# Variants of a 63-residue minibinder against a bacterial acetyltransferase

The target was a bacterial acetyltransferase.

Target sequence: MTFLHLRPGRGAVDQPDLVRIWRRAVDATHDFLAPADRDEIQAKLATDYLPAVTLTVAERAGAPVGFSGVAGDGLEMLFVDPDSRGSGVGTALLEQAITEQGVRRVEVNEQNPAATGFYLHRGFEIVGRSDTDADGRAYPLLRLRLRGSGPLA

Starting binder sequence: MELTEEQEIALILYNRYLGKPGYSEEKVLELLEKARKSGEFDDGEKAFDSKEEMIEILRKYRK

Predicted starting complex, target first:
């Protein structure tokens, strides 16, 4: 069975799988992050970051292969297990977030052009930049907004 | 314009990073090649079929 299934997150039940997916994805695509920073972020996933968002989990054959985290109109997290990349999991999670959860904004690490390219391809445009991430670390972020999604004046 | 939409996106990223402090062309091409190999668009579409093609096209059209 190869069908992709999206479901709501189940809080603590999913946390071990989501932390594992996050770490595998970050190790594959975020090599610019210092190992100590990866460890620190990982230590806060279960306590700080995952509880702060509405989680959607993507499954294949009953196993989690990716997830998204939404807060307001912002996509705060989108991670896909490296073994499932290029197979539409990220697209399915993003489309669900846009159409069902009202996502219009995302921030991506400037040092991760693959992620930027993915969002540009899916109708986002770059609208800003910060020198640091949300926690003040020196990892620049690009701010992206879905084209044509701004408030009407 | 002879470039595909995917190639235009890659060129936008190449030009954006090229010339920034800390981003030699070698580093920019390394990052873009990593993106190419990782399935950058998630839906099976590709900007380039090889590293050589990517470098050739990006250098040809760079600003």
């Amino acid at each position: 069975m190869t069908f992709l299934h999206l479901r709501p997150g189940r809080g603590a039940v999913d946390q071990p799988d989501l932390v594992r997916i996050w770490r595998r994805a970050v190790d594959a695509t975020h090599d610019f992050l210092a190992p100590a920073d990866r460890d620190e972020i990982q230590a806060k996933l279960a306590t700080d970051y995952l509880p702060a968002v509405t989680l959607t989990v993507a499954e294949r054959a009953g196993a989690p292969v990716g997830f998204s985290g939404v807060a307001g109109d912002g996509l705060e997290m989108l991670f896909v297990d490296p073994d499932s990349r290029g197979s539409g999991v990220g697209t399915a999670l993003l489309e669900q977030a846009i159409t069902e959860q009202g996502v219009r904004r995302v921030e991506v690490n400037e040092q991760n052009p693959a992620a930027t390219g993915f969002y540009l391809h899916r109708g986002f445009e770059i609208v800003g930049r910060s020198d640091t991430d949300a926690d003040g670390r020196a990892y620049p972020l690009l701010r992206l907004r879905l084209r044509g999604s701004g408030p009407l004046a | 314009m002879e470039l595909t939409e995917e190639q235009e996106i890659a060129l936008i990223l190449y030009n954006r990073y090229l010339g920034k402090p800390g981003y030699s062309e070698e580093k920019v091409l390394e990052l873009l090649e990593k993106a190419r190999k990782s399935g950058e668009f998630d839906d099976g579409e590709k900007a380039f079929d090889s590293k050589e093609e990517m470098i050739e096209i990006l250098r040809k059209y760079r600003k």

All structures and binding outcomes described here were computed, and none was checked by experiment.

## Step 1. I9Y and F41T

The I9Y/F41T variant was predicted to bind worse than the starting design, which was retained. Binder I9 had rested against target G117, L120 and H121, and binder F41 against G117 and H121 on the same target helix. The variant could not be placed reliably. Both edits brought hydroxyl groups to a largely nonpolar contact, a plausible cost, although their effects were not separated.

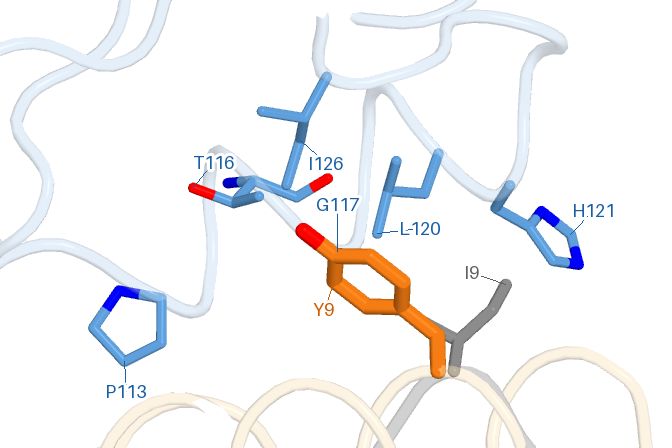
Binder edit I9Y laid onto the earlier pose, with the old side chain in gray, the new one in orange and target residues, including G117, L120 and H121, in blue. Each close-up shows one of several predicted models, with close polar atoms joined by dashes; the text counts only contacts that most of the models share.

## Step 2. Y17R, K20L and E45T

The Y17R/K20L/E45T variant was dropped, as its predicted binding was far worse. Binder Y17 had hydrogen-bonded to the backbone of target E110 and packed against target E110 and P113. Binder K20 had sat near the like-charged target R129, while binder E45 only grazed target H121. No dependable pose emerged, but loss of the tyrosine may have outweighed any relief of charge repulsion.

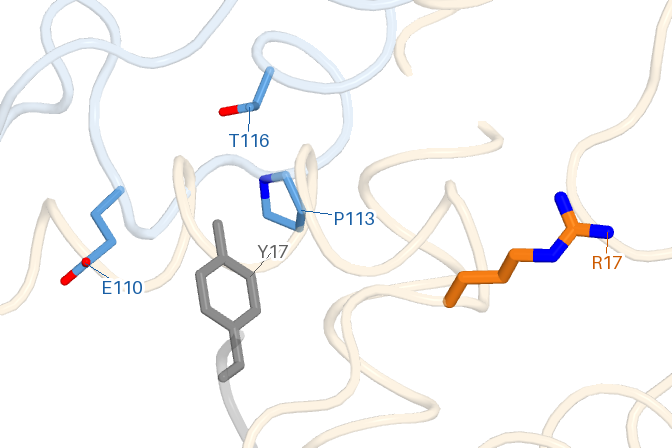
Binder edit Y17R laid onto the earlier pose, beside target E110, P113 and T116.

## Step 3. Y17S

For Y17S alone, the computed verdict was destabilizing for binding, and the starting design stood. The variant's placement was uncertain. Serine keeps a hydroxyl but is probably too short to reach the target E110 backbone, and it has no ring to cover target P113. This isolated edit supported a role for the tyrosine itself.

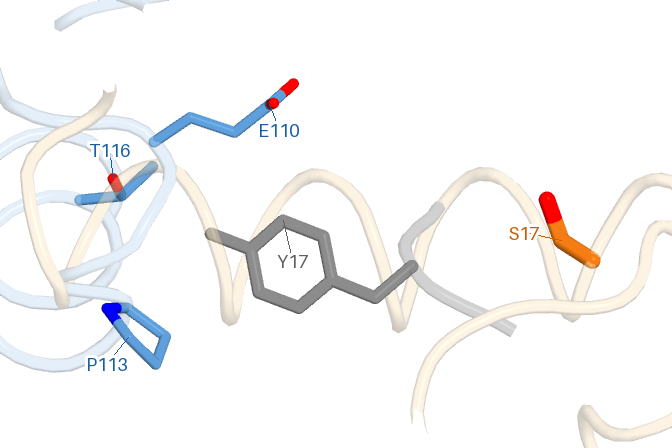
Binder edit Y17S superimposed on the earlier pose, with target E110, P113 and T116.

## Step 4. E6S and L31G

With E6S and L31G, the design was expected to bind far worse, and neither edit was kept. Binder E6 in helix 1 had hydrogen-bonded to and leaned on target H121, and binder L31 in helix 2 had touched target P113. The new complex was not confidently modelled. Glycine removes side-chain packing and tends to loosen helices, so the edits may have disturbed both the contact and the structure supporting it.

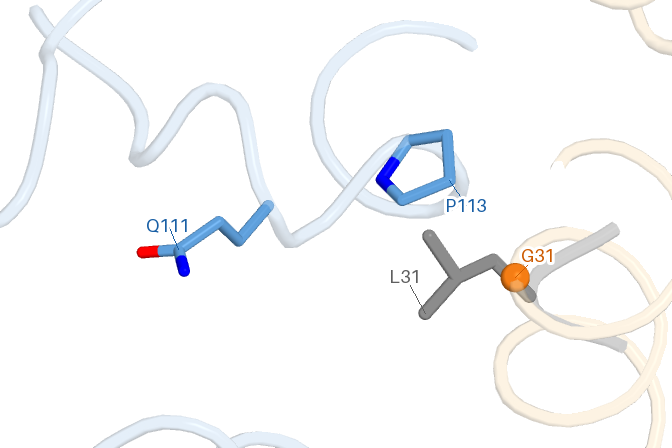
Binder edit L31G near target Q111 and P113.

## Step 5. D42E and D43T

The D42E/D43T variant was set aside for weaker predicted binding. Binder D42, in a loop, had hydrogen-bonded to the backbone of target G86, G88, G90 and T91 and to the T91 side chain. Binder D43 had formed a salt bridge with target R122. The variant had no reliable pose. Glutamate preserves the charge but may be too long for this glycine-rich site, while threonine cannot form the salt bridge.

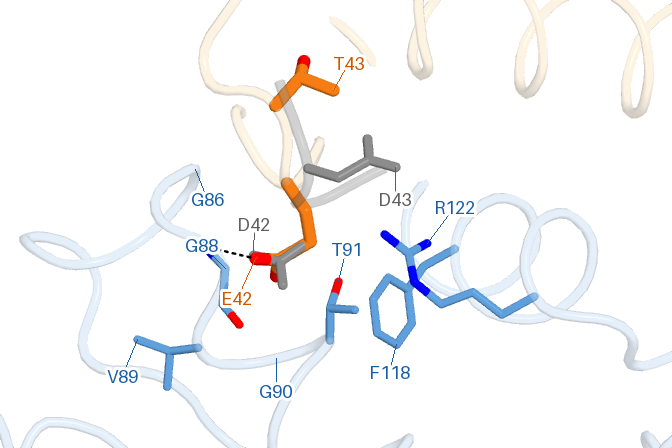
Binder edits D42E and D43T with target G86, G88, G90, T91 and R122.

## Step 6. A10I, I12F and K20V

The combination of A10I, I12F and K20V was computed to be strongly stabilizing for binding and became the best design so far. Binder I12 had made no steady target contact, whereas F12 reached target L120. K20V removed a positive charge near target R129, leaving a valine that only brushed target E110 and R129. Binder position 10 made no steady contact with either side chain. Added nonpolar packing and reduced repulsion were both plausible contributors, but no edit was isolated.

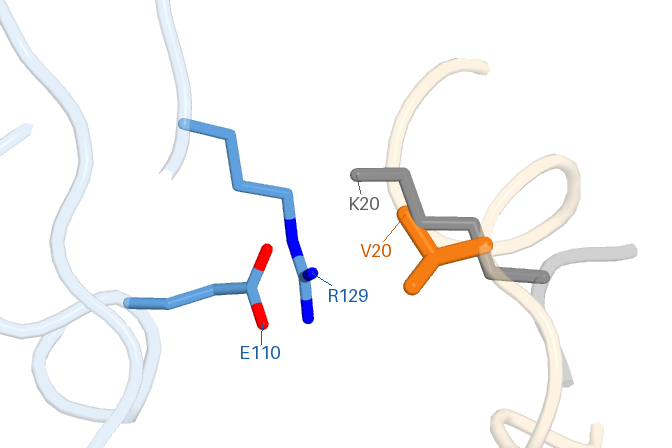
Binder edit K20V near target E110 and R129, with the old binder laid onto the new pose.

## Step 7. L13R, E40Y and F41N

The L13R/E40Y/F41N variant was predicted to bind far worse than the step 6 design, which remained in place. Binder L13 had packed against target L120, and binder F41 against target G117 and H121. Binder E40 had only skimmed target A114, G117 and F118. The new contacts could not be assigned, but putting charged and polar groups in place of two hydrophobic contacts probably suited this target helix poorly.

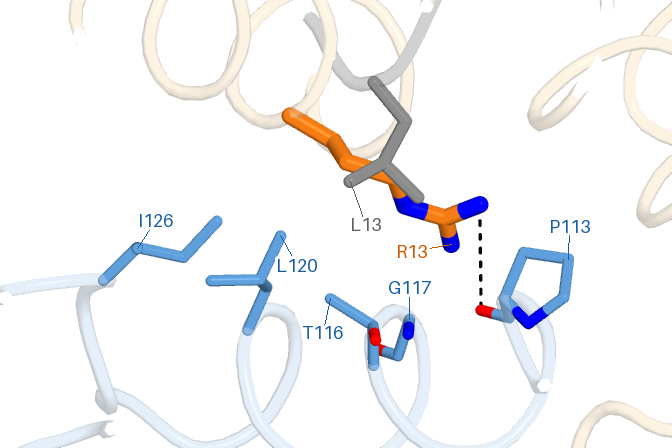
Binder edit L13R with target P113, T116, G117, L120 and I126.

## Step 8. E6K and E40F

The E6K/E40F variant was kept, with better predicted binding, as the best design so far. Binder F40 settled against target P113 and A114, where glutamate had made little contact. Binder K6 lay against target H121 without the hydrogen bond of E6. The binder F41 backbone gained a hydrogen bond to target R122, while binder D42 lost those to target S87 and V89. Covering the nonpolar start of the target helix may have helped, although the two edits were not tested apart.

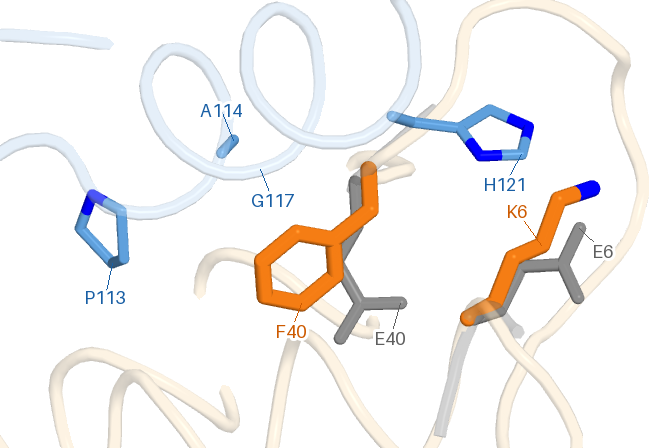
Binder edits E40F and E6K with target P113, A114, G117 and H121.

## Step 9. E5S, R16K and Y23L

For E5S, R16K and Y23L together, the predicted effect on binding was strongly destabilizing, and the edits were discarded. Binder Y23 had hydrogen-bonded to and packed against target E110, binder R16 had lain on target I126, and binder E5 had scarcely reached target H121. No trustworthy pose was obtained. Leucine cannot supply the tyrosine's side-chain hydrogen bond, which offered one possible explanation.

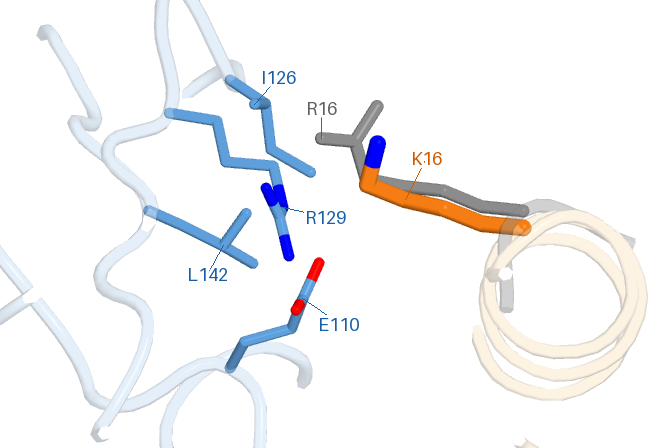
Binder edit R16K among target E110, I126, R129 and L142.

## Step 10. I9E

With I9E, the design was modelled as binding far worse, so isoleucine stayed. Binder I9 had packed against target L120 and H121. E9 kept contact with H121 and hydrogen-bonded to it, but lost L120. The pose shifted, separating binder L13 from target T116 and L120, and binder K6 from target H121. Binder R16 also came near the like-charged target R147. The new hydrogen bond apparently could not repay the cost of a charge in this hydrophobic patch.

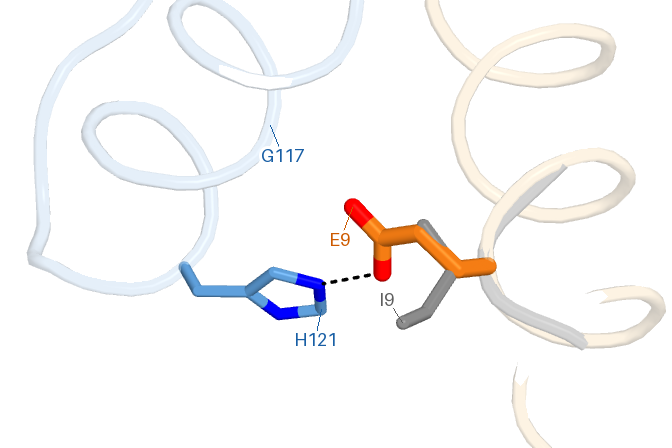
Binder edit I9E near target G117 and H121, with the old binder laid onto the new pose.

## Step 11. D42H

The D42H variant was dropped because computed binding was far weaker. Binder D42 had hydrogen-bonded to target G88, G90 and T91, mostly through their backbone. H42 lost these bonds, although it still touched target F118 and formed a hydrogen bond to target R85. Backbone NH groups at the start of a helix commonly favor a small, negatively charged acceptor, a role that histidine probably could not fill.

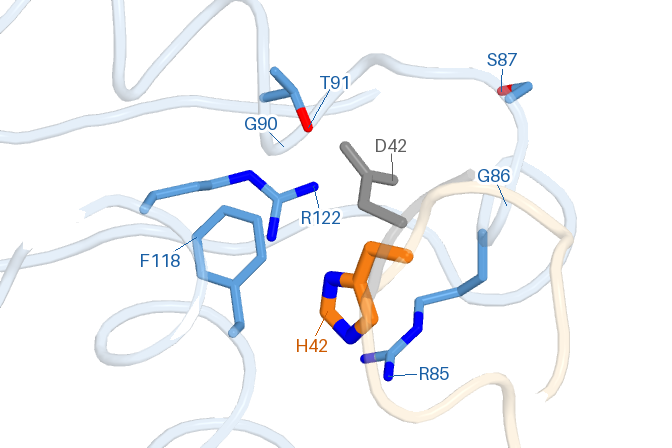
Binder edit D42H with target R85, G90, T91 and F118.

## Step 12. F40M

The single edit F40M was predicted to stabilize binding and gave the best design so far. Binder F40 had covered target P113 and A114, whereas M40 lay along target A114 and G117. Hydrogen bonds also appeared between binder E5 and target H121, and between binder D42 and the target S87 backbone, although D42 no longer packed against target G90. The flexible methionine may have followed the shallow alanine and glycine surface more closely than a rigid ring.

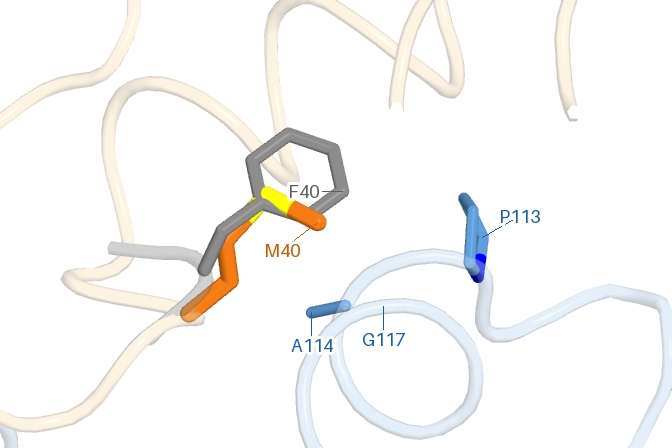
Binder edit F40M beside target P113, A114 and G117.

## Step 13. M40I

The M40I variant was expected to bind far worse than the step 12 design, and methionine was retained. Binder I40 touched target A114 but no longer reached target G117. Hydrogen bonds from binder E5, S38 and D42 to target H121, R85 and S87, respectively, also disappeared. Since both side chains are hydrophobic, shape was the likely difference: isoleucine is shorter and branches next to the backbone.

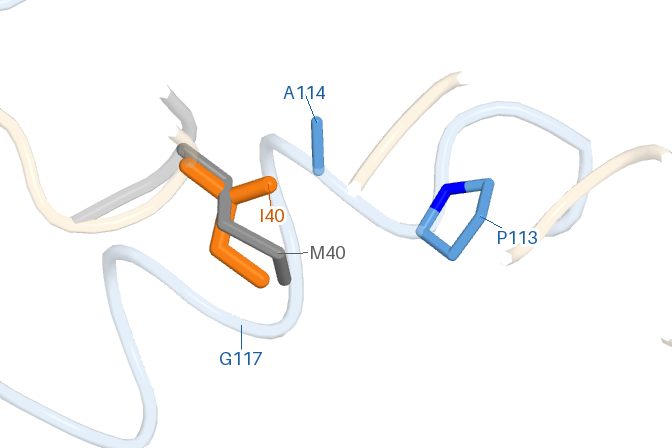
Binder edit M40I beside target P113, A114 and G117.

## Step 14. F12E and M54F

The F12E/M54F variant was rejected, with far poorer predicted binding. Binder F12 had packed against target L120 and I126, but E12 hardly reached L120. Binder position 54, in helix 3, had no steady target contact before or after. Binder Y23 also lost its contacts with target E110, as did binder L31 with target P113. Removing the ring from a hydrophobic patch was a likely cause, though M54F could have acted indirectly through the fold.

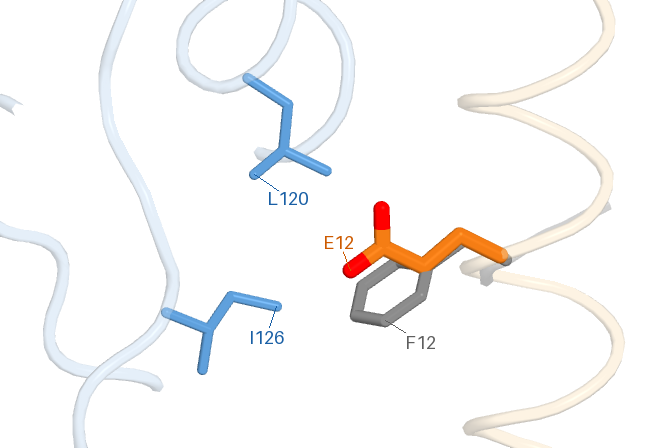
Binder edit F12E near target L120 and I126.

## Step 15. E5D, R16K and L31F

For E5D, R16K and L31F, the computed verdict was strongly destabilizing for binding, and none was carried forward. The shorter binder D5 lost the hydrogen bond to target H121. Binder K16 still met target I126, and binder F31 still met target P113, but the neighboring binder L32 lost its P113 contact. These modest changes did not fully explain so large a decline.

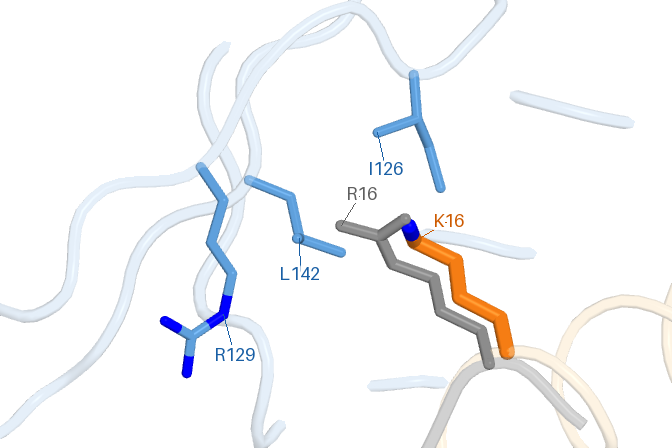
Binder edit R16K with target I126, R129 and L142.

## Step 16. F12E, A35F and M40E

With F12E, A35F and M40E, the design was predicted to bind far worse and was not kept. Binder F35 retained alanine's contacts with target P113 and A114 and added G117. However, binder E12 gave up the packing against target L120 and I126, and binder E40 left target A114 and G117, merely grazing target R85. Replacing two hydrophobic contacts with carboxylates probably outweighed anything the new ring offered.

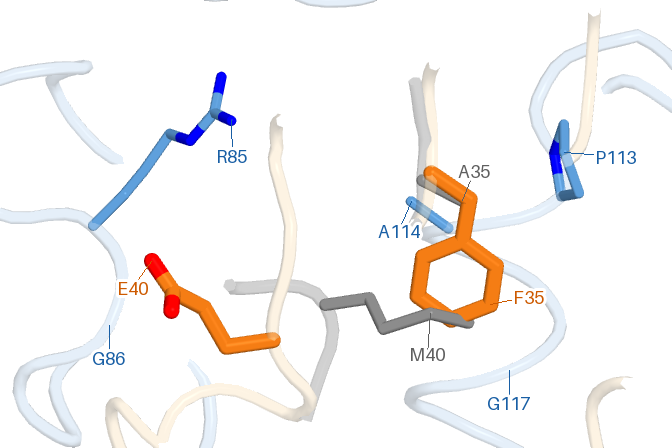
Binder edits M40E and A35F with target R85, P113, A114 and G117.

## Step 17. F12A, R16W and Y61R

The F12A/R16W/Y61R variant was discarded, as modelled binding was much weaker. Binder F12 had covered target L120 and I126, binder R16 had shared the I126 contact, and binder Y61 had made no steady contact from helix 3. The variant could not be positioned with confidence. Alanine was probably too small to replace the phenyl ring, but the other edits may also have contributed.

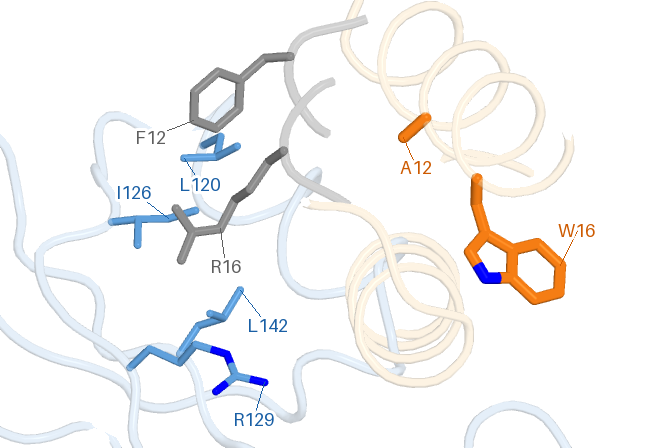
Binder edits R16W and F12A laid onto the earlier pose, with target L120, I126, R129 and L142.

## Step 18. E5M, V20F and A35T

Together, E5M, V20F and A35T were computed to destabilize binding greatly, leaving the best design so far unchanged. Binder M5 lost the hydrogen bond to target H121, and binder T35 kept target A114 but lost P113. Binder F20 packed against target E110, while binder Y23 lost both its hydrogen bond and its packing there, suggesting that the new ring displaced it. Binder L13 also parted from target L120.

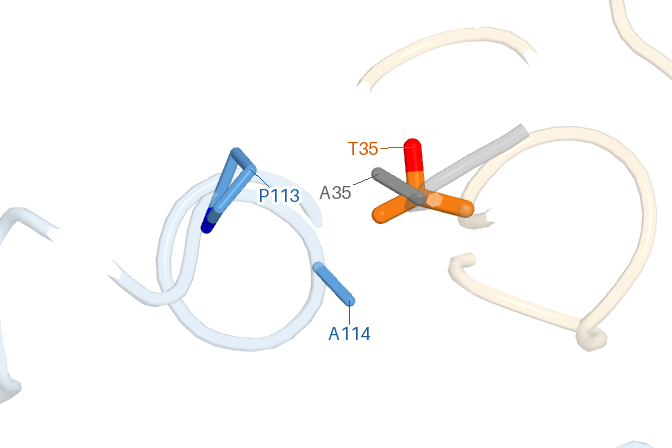
Binder edit A35T beside target P113 and A114.

## Step 19. L13Q, M40W and D42Q

The L13Q/M40W/D42Q variant was predicted to bind far worse and was not adopted. Binder L13 had contacted target T116 and L120, binder M40 had contacted target A114 and G117, and binder D42 had hydrogen-bonded along the target's glycine-rich segment. No reliable pose was found. Polarity at position 13, bulk at 40 and loss of the short carboxylate at 42 could each have been responsible.

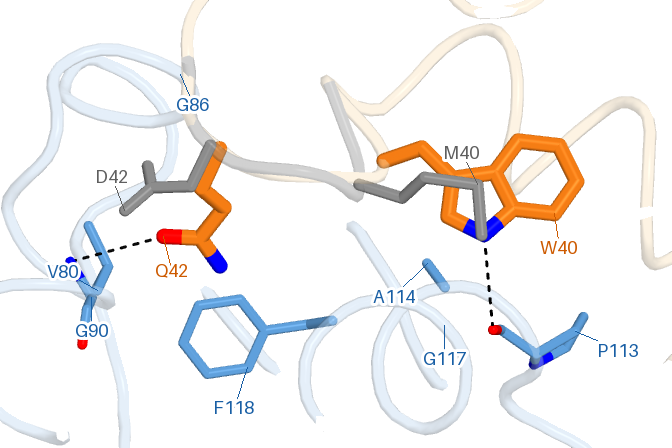
Binder edits D42Q and M40W with target G86, G90, A114, G117 and F118.

## The resulting design and the target's preferences

The best design overall came from step 12 and carried E6K, A10I, I12F, K20V and E40M relative to the start. It was predicted to bind far better than the starting design, with a confidently modelled interface.

Final binder sequence: MELTEKQEIILFLYNRYLGVPGYSEEKVLELLEKARKSGMFDDGEKAFDSKEEMIEILRKYRK

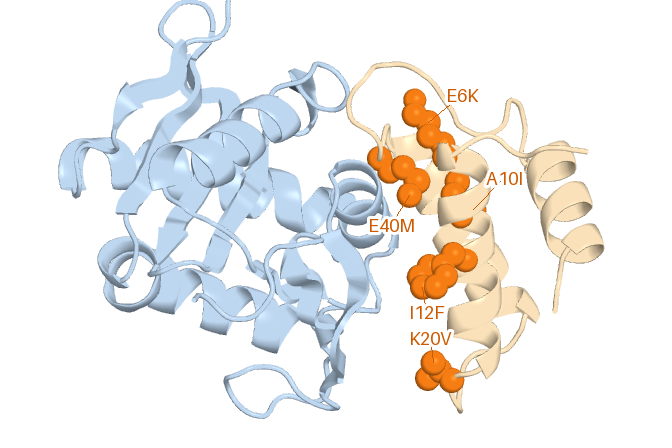
The whole final complex, with the target in pale blue, the binder in pale orange and the side chains that differ from the start as orange spheres.

The predictions favored nonpolar cover along the target helix from P113 to H121, extending to target I126. Binder I9, F12 and L13 supplied it around target L120, while binder L31, L32 and A35 gathered around target P113, and binder F41 met target G117 and H121. At binder position 40, flexible, unbranched methionine was preferred to both phenylalanine and isoleucine.

The favored polar anchors were aspartate at binder position 42, bonded to the target backbone between G86 and T91, and tyrosine at binder position 17, bonded to the target E110 backbone. Single edits supported both, as they did binder I9 and M40. Evidence for binder F12, for the hydrogen bonds of binder Y23 to target E110 and binder E5 to target H121, and for a small neutral residue at binder position 20 came only from combined edits and was less certain.

The predictions disfavored acidic residues at binder positions 9, 12 and 40, branching near the backbone at 40, shortening the tyrosine at 17, and every replacement tried for D42. They also argued against gaining a hydrogen bond or an aromatic contact at the expense of the existing hydrophobic packing or backbone anchors.